Mutating a minibinder against the thioesterase PaaI

The surface that this binder covers on PaaI, an acyl-coenzyme A thioesterase from Pseudomonadota, consists of an exposed β-strand, a glycine-rich loop and parts of the neighbouring helices. The binder, a minibinder of 87 residues, lays its first strand alongside the target strand and rests its first helix on the loop and helices. All structures and binding outcomes described here come from computational prediction, and none has been measured.

Target sequence: MASETHYGEGGDVFERIQAMMKWTPQGRALGFEVTKLEGNHVWGRAPYKPELVGDPETGVIAGGVITTFLDQLCGMAAVLAMKEPSMVATIDIRIDYMRGATPGRDVLAEAHCYKIGRNVAFVRAVAFEDDAGNPIAHATATFMVNATRKFGANLTEKKS

Starting binder sequence: SNYVRLSRITLRAPPSLLPELKQEGAMAVNLHMVTYRLRLLEKRQDGDTAYYWFIDPEGDRFLVRAVLYERDGHVVIDVDLFQKLPN

At the start, binder Arg8, Thr10 and Arg12 form backbone hydrogen bonds with target Ile91, Ile93, Ile95 and Tyr97. Along the binder helix, Leu21 lies against target Gly63 and Tyr97, Glu24 against Ala62 and Gly64, Met27 against Val65, and Leu31 against Gln26 and Thr68. Each design below is made from, and compared with, the reference: the best design so far, initially the starting sequence.

1. With p.Met27Phe and p.Leu31Gln, both in the binder's first helix, predicted affinity is about the same. Phe27 does not keep the methionine's contact with target Val65, and the polar Gln31 gives up the leucine's packing against target Gln26 and Thr68. The binder shifts, bringing its Leu11 against target Tyr97 while losing some contacts elsewhere. The new packing may offset the losses, but the effects of the two mutations cannot be separated. Neither is kept.

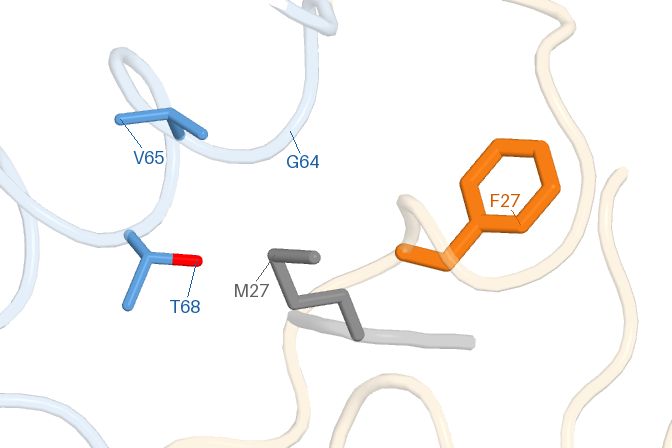
The p.Met27Phe site beside target Gly64, Val65 and Thr68, with the old side chain in gray, the new one in orange and target residues in blue. The close-ups each come from a single predicted structure, whose polar contacts are dashed; the discussion ignores those that don't recur across predictions.

2. The mutation p.Asp56Tyr, in the binder's third strand, leaves predicted binding essentially unchanged. Neither the aspartate nor the tyrosine has a lasting contact with PaaI, which suggests that this position has little to offer the interface. As the pose adjusts, binder Thr35 meets target Gln26 and a few other contacts lapse. The starting sequence remains the reference.

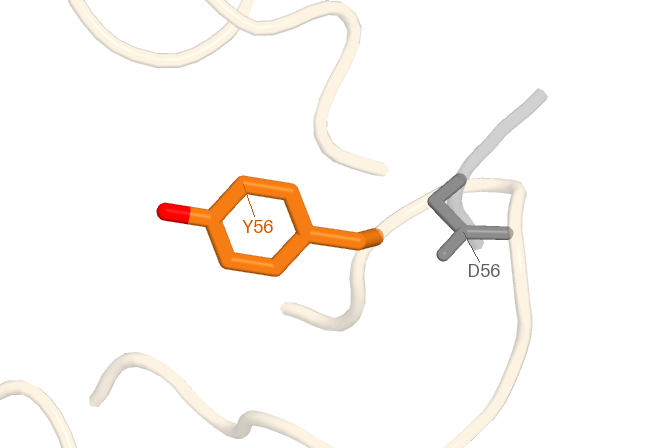
The p.Asp56Tyr site, with the old binder superimposed on the new pose and no target residue near enough to draw.

3. The design carrying p.Leu21Arg in the first helix is predicted to bind more tightly. Leu21 lies against target Gly63 and Tyr97, whereas Arg21 finds no stable partner, so the benefit appears to be indirect. In the shifted pose, binder Arg5 forms a salt bridge with target Asp92, and binder Ser7 and Glu24 gain hydrogen bonds to the backbone of target Thr90 and Gly63, respectively. These polar contacts may outweigh the lost packing. This design becomes the reference.

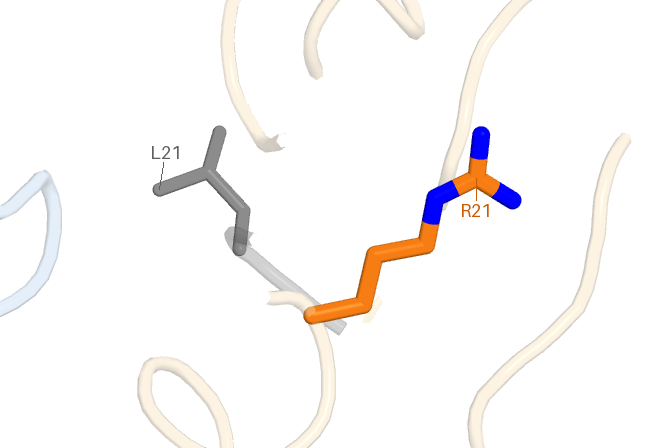
The p.Leu21Arg site, with the old binder overlaid on the new pose and no target residue within drawing range.

4. When p.Arg5Tyr in the first strand is combined with p.Tyr36Phe in the first helix, the modelled interface deteriorates sharply. The uncharged Tyr5 cannot maintain the salt bridge to target Asp92. At position 36, a tyrosine that only grazes target Ala89 and Phe151 gives way to a phenylalanine resting on target Ala29. The binder moves, and its Glu24 loses the hydrogen bond to target Gly63. Either mutation could be responsible, and both are discarded.

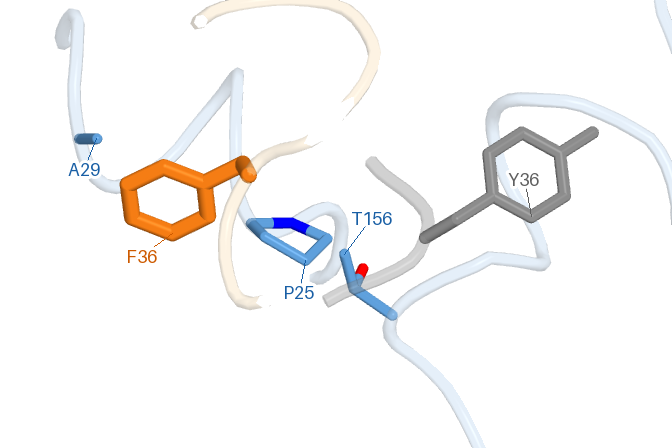
The p.Tyr36Phe site with target Pro25, Ala29 and Thr156, the old binder being superimposed on the new pose.

5. Predicted affinity is far lower with p.Arg8Leu, in the binder's first strand. In the reference, Arg8 pairs through its backbone with target Ile91 and Ile93, but the leucine variant cannot be placed reliably on the target. Leucine has the same backbone groups, so those bonds alone do not explain the result. A long, charged side chain may suit the surroundings of target Asp92 better than a hydrophobic one. Arg8 stays.

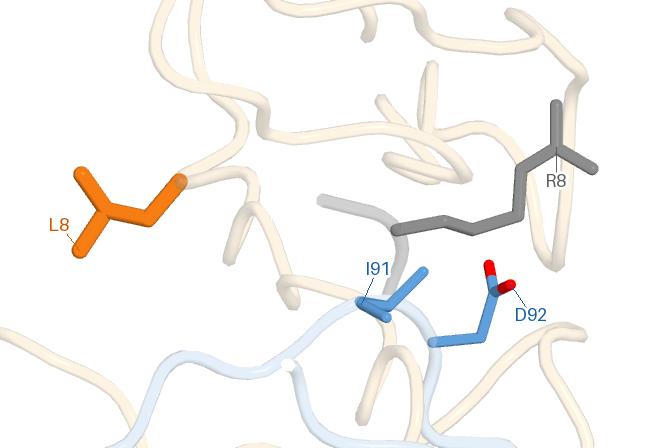
The p.Arg8Leu site near target Ile91 and Asp92, with the variant superimposed on the earlier design's pose.

6. The helix mutation p.Glu24Gly gives a design predicted to bind much more weakly. Glu24 fits against target Ala62 and Gly63 and hydrogen-bonds to the backbone of Gly63 and Gly64. With glycine, no dependable binding arrangement emerges. A carboxylate is well suited to the exposed backbone amides of a glycine-rich loop, so its removal probably costs an anchor, and glycine may also loosen the helix here. The reference keeps Glu24.

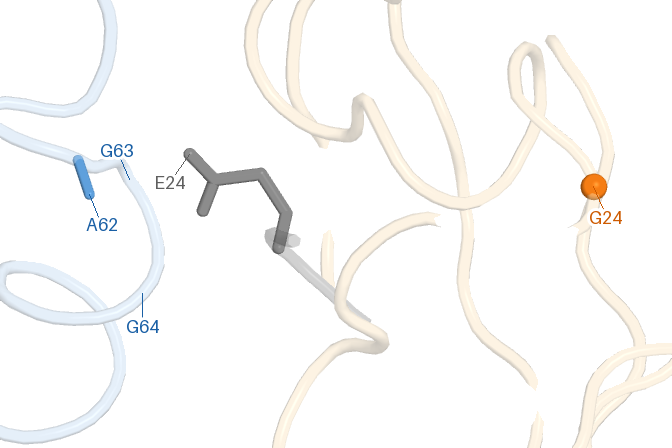
The p.Glu24Gly site beside target Ala62, Gly63 and Gly64, with the variant overlaid on the earlier design's pose.

7. With p.Leu18Phe, at the beginning of the first helix, the modelled interface improves. Leu18 makes no persistent contact with PaaI, while Phe18 reaches target Tyr97. The larger aromatic side chain plausibly spans a gap that leucine leaves open, adding packing without disturbing the other contacts. The mutation joins Arg21 in the new reference.

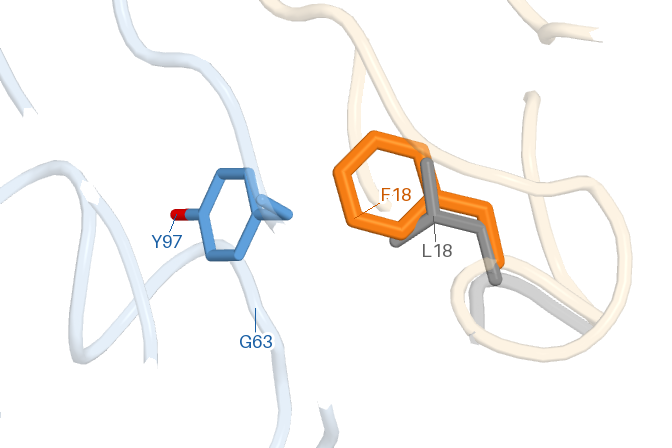
The p.Leu18Phe site with target Gly63 and Tyr97.

8. Introducing p.Arg8Asn into the first strand lowers predicted affinity. Asn8 retains the backbone hydrogen bonds to target Ile91 and Ile93, so the contacts offer no direct explanation. Asparagine is a relatively poor strand former, but that would not account for the leucine result. An inference that fits both is that arginine's length or positive charge is useful here. The mutation is dropped.

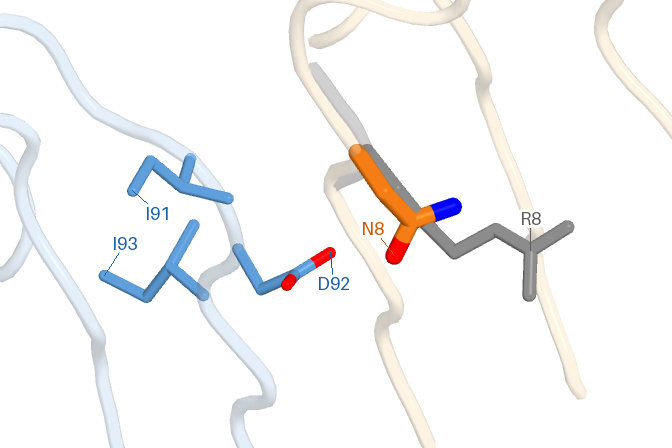
The p.Arg8Asn site alongside target Ile91, Asp92 and Ile93.

9. The design with p.Leu11Thr, further along the same strand, is predicted to bind far more weakly. Leu11 nestles against target Thr67 and Ile95, bridging a helix and the paired strand of PaaI. The threonine variant has no trustworthy pose. Although threonine generally suits strands, it is shorter and more polar, and it probably cannot fill this space. Leu11 is retained.

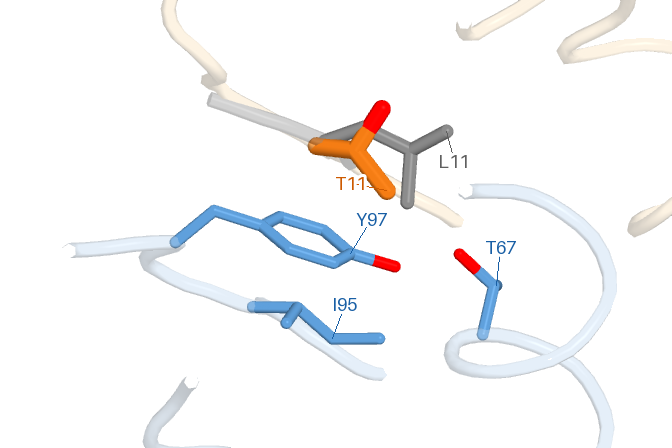
The p.Leu11Thr site with target Thr67, Ile95 and Tyr97.

10. After p.Leu17Phe, in the loop leading into the first helix, the modelled interface deteriorates. Leu17 touches target Tyr97, Met98 and Arg99, and Phe17 exchanges the Met98 contact for one with Gly100. Binder Ser7 also gains a hydrogen bond to target Ile91, and binder Arg12 a salt bridge with target Asp96, so the contacts do not readily explain the decline. The rigid ring may simply fit this loop less well. The reference is unchanged.

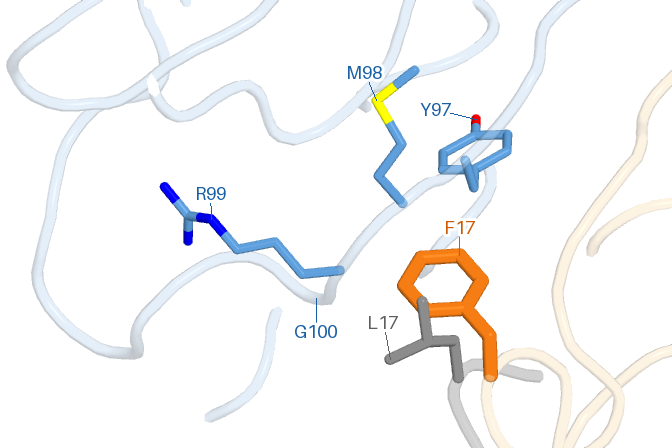
The p.Leu17Phe site against target Tyr97, Met98, Arg99 and Gly100.

11. Together, the helix mutations p.Arg21Leu and p.Met27Gly give higher predicted affinity. The restored Leu21 rests on target Tyr97, where Arg21 has no regular contact. Met27 leans on target Gly64 in the reference, whereas Gly27 only brushes Gly63, Gly64 and Thr68. The binder resettles: its Gln23 forms a backbone hydrogen bond with target Gly64, its Leu11 reaches Tyr97, and its Arg12 pairs with Asp96. In exchange, binder Arg5 loses its salt bridge, and binder Ala13 and Phe18 no longer pack against Tyr97. Removing the methionine side chain may let the helix approach the target loop, though neither mutation is tested alone. Both are carried forward.

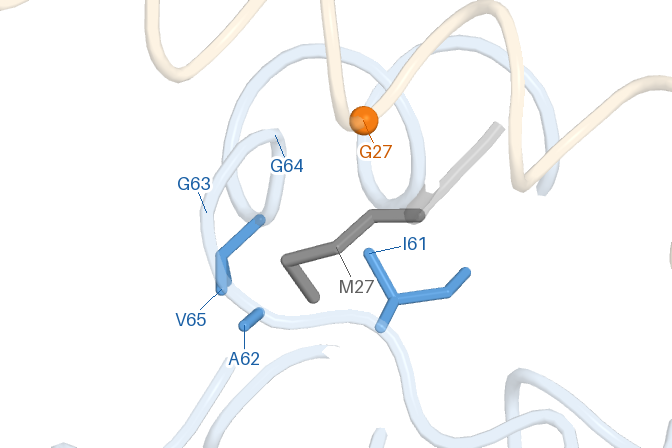
The p.Met27Gly site beside the target segment from Ile61 to Val65.

12. The mutation p.Gln23His, in the first helix, makes predicted affinity much lower. The backbone hydrogen bond from Gln23 to target Gly64 gives way to glancing contacts between His23 and target Gly54 and Gly63. As the pose changes, binder Glu24 loses its packing on target Gly64 and its hydrogen bond to Ile66, and binder Leu17 leaves target Met98. The ring may be harder to accommodate beside the loop than a flexible glutamine. Gln23 stays.

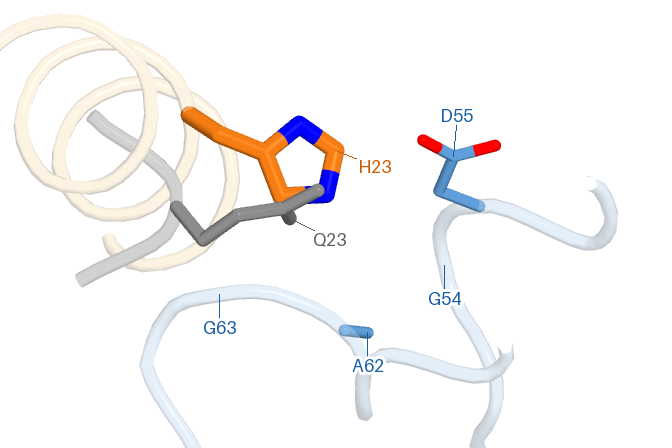
The p.Gln23His site with target Gly54, Asp55, Ala62 and Gly63.

13. With p.Glu58Trp, in a binder loop, the design is predicted to bind about as tightly as the reference. Glu58 forms a salt bridge with target Lys158, and Trp58 lies against the same residue. Lysine offers both a charged tip and a hydrocarbon stem, so one kind of contact may substitute for the other. The reference retains glutamate.

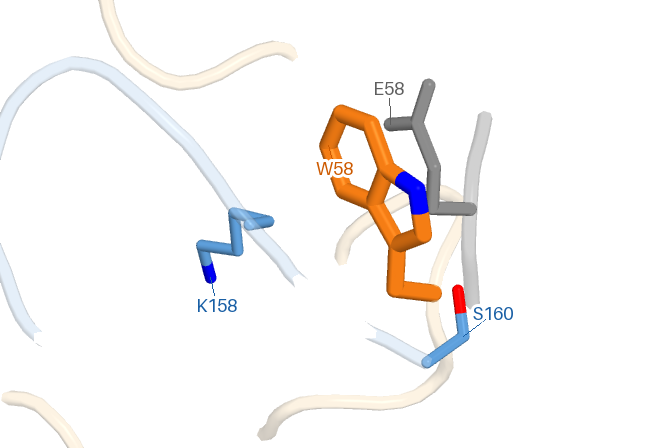
The p.Glu58Trp site near target Lys158 and Ser160.

14. Pairing p.Arg8Asn with p.Ala13Ser, both in the first strand, causes the modelled interface to deteriorate greatly. Asn8 preserves the backbone pairing with target Ile91 and Ile93, and Ser13 sits against target Tyr97, which alanine only skims. The binder shifts, gaining contacts through its Phe18 and Pro19 but losing those from its Arg12 to target Asp96, Leu21 to Tyr97 and Gln23 to Gly64. Asn8 is unfavorable alone in design 8, but the reference has since changed, so the serine's share is uncertain. Neither mutation is kept.

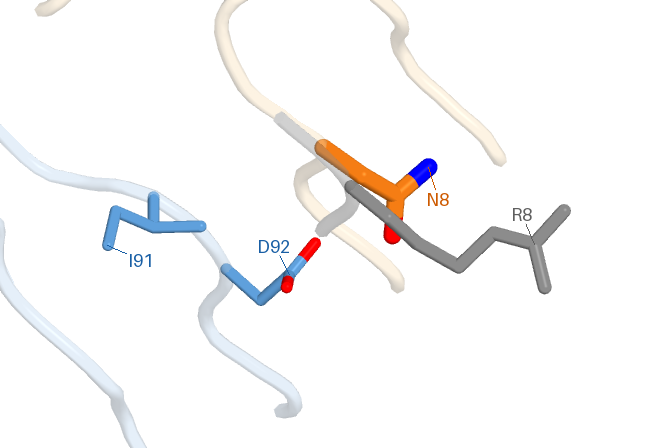
The p.Arg8Asn site with target Ile91 and Asp92.

15. The strand mutation p.Leu11Gln yields a design predicted to bind much more weakly. Leu11 is in contact with target Thr67, Ile95 and Tyr97. Gln11 still touches Thr67 and Tyr97, even hydrogen-bonding to the former, but loses Ile95. The pose shifts, and binder Gln23 and Glu24 lose their hydrogen bonds to target Gly64 and Ile66, respectively. Taken with the threonine result, this suggests that the site needs hydrophobic bulk, which an added hydrogen bond does not replace. The reference stands.

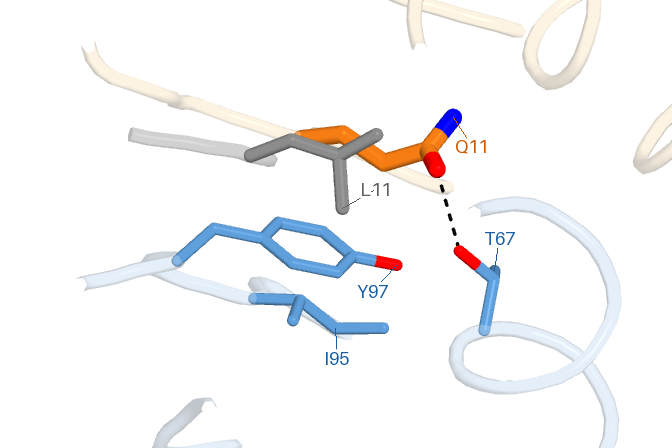
The p.Leu11Gln site among target Thr67, Ile95 and Tyr97.

Design 11 ranks best in the series. It has a confidently modelled interface and is predicted to bind far more tightly than the start. Because position 21 returns to leucine, it differs from the starting sequence only by p.Leu18Phe and p.Met27Gly.

Final binder sequence: SNYVRLSRITLRAPPSLFPELKQEGAGAVNLHMVTYRLRLLEKRQDGDTAYYWFIDPEGDRFLVRAVLYERDGHVVIDVDLFQKLPN

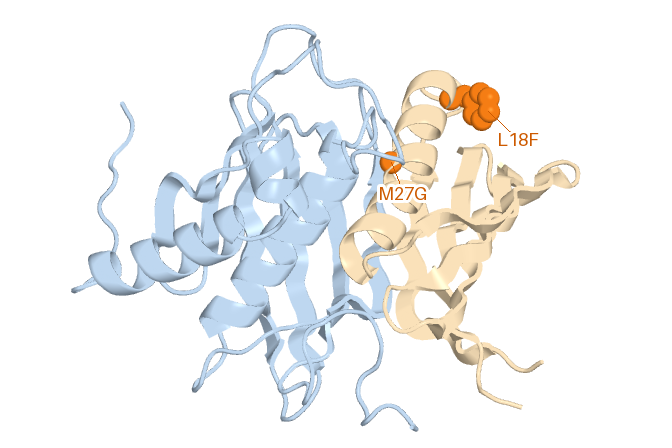
The whole final complex, with the target in pale blue, the binder in pale orange and the side chains that differ from the start as orange spheres.

Against PaaI, the predictions favor a binder strand whose positions 8, 10 and 12 pair with the target backbone from Ile91 to Tyr97. Side chains on that strand matter too. Arginine is preferred to leucine or asparagine at 8, leucine at 11 fills the space among target Thr67, Ile95 and Tyr97, and Arg12 adds a salt bridge to target Asp96. Binder Leu17 and Leu21 supply further hydrophobic packing around Tyr97. Phenylalanine is favored at 18 when introduced, although its contact with Tyr97 does not persist in the final pose.

On the helix, the predictions favor glutamine at 23, glutamate at 24 and glycine at 27, the last tested only together with Leu21. Glu24 appears to be a polar anchor, hydrogen-bonding in the final model to the backbone of target Ile66 and Thr67 and to the side chains of Thr67 and Tyr97. Binder positions 56 and 58 tolerate the aromatic residues tried, without predicted gain. The changes to avoid are a polar residue at 11, phenylalanine at 17, histidine at 23, and loss of the arginine at 8 or the glutamate at 24.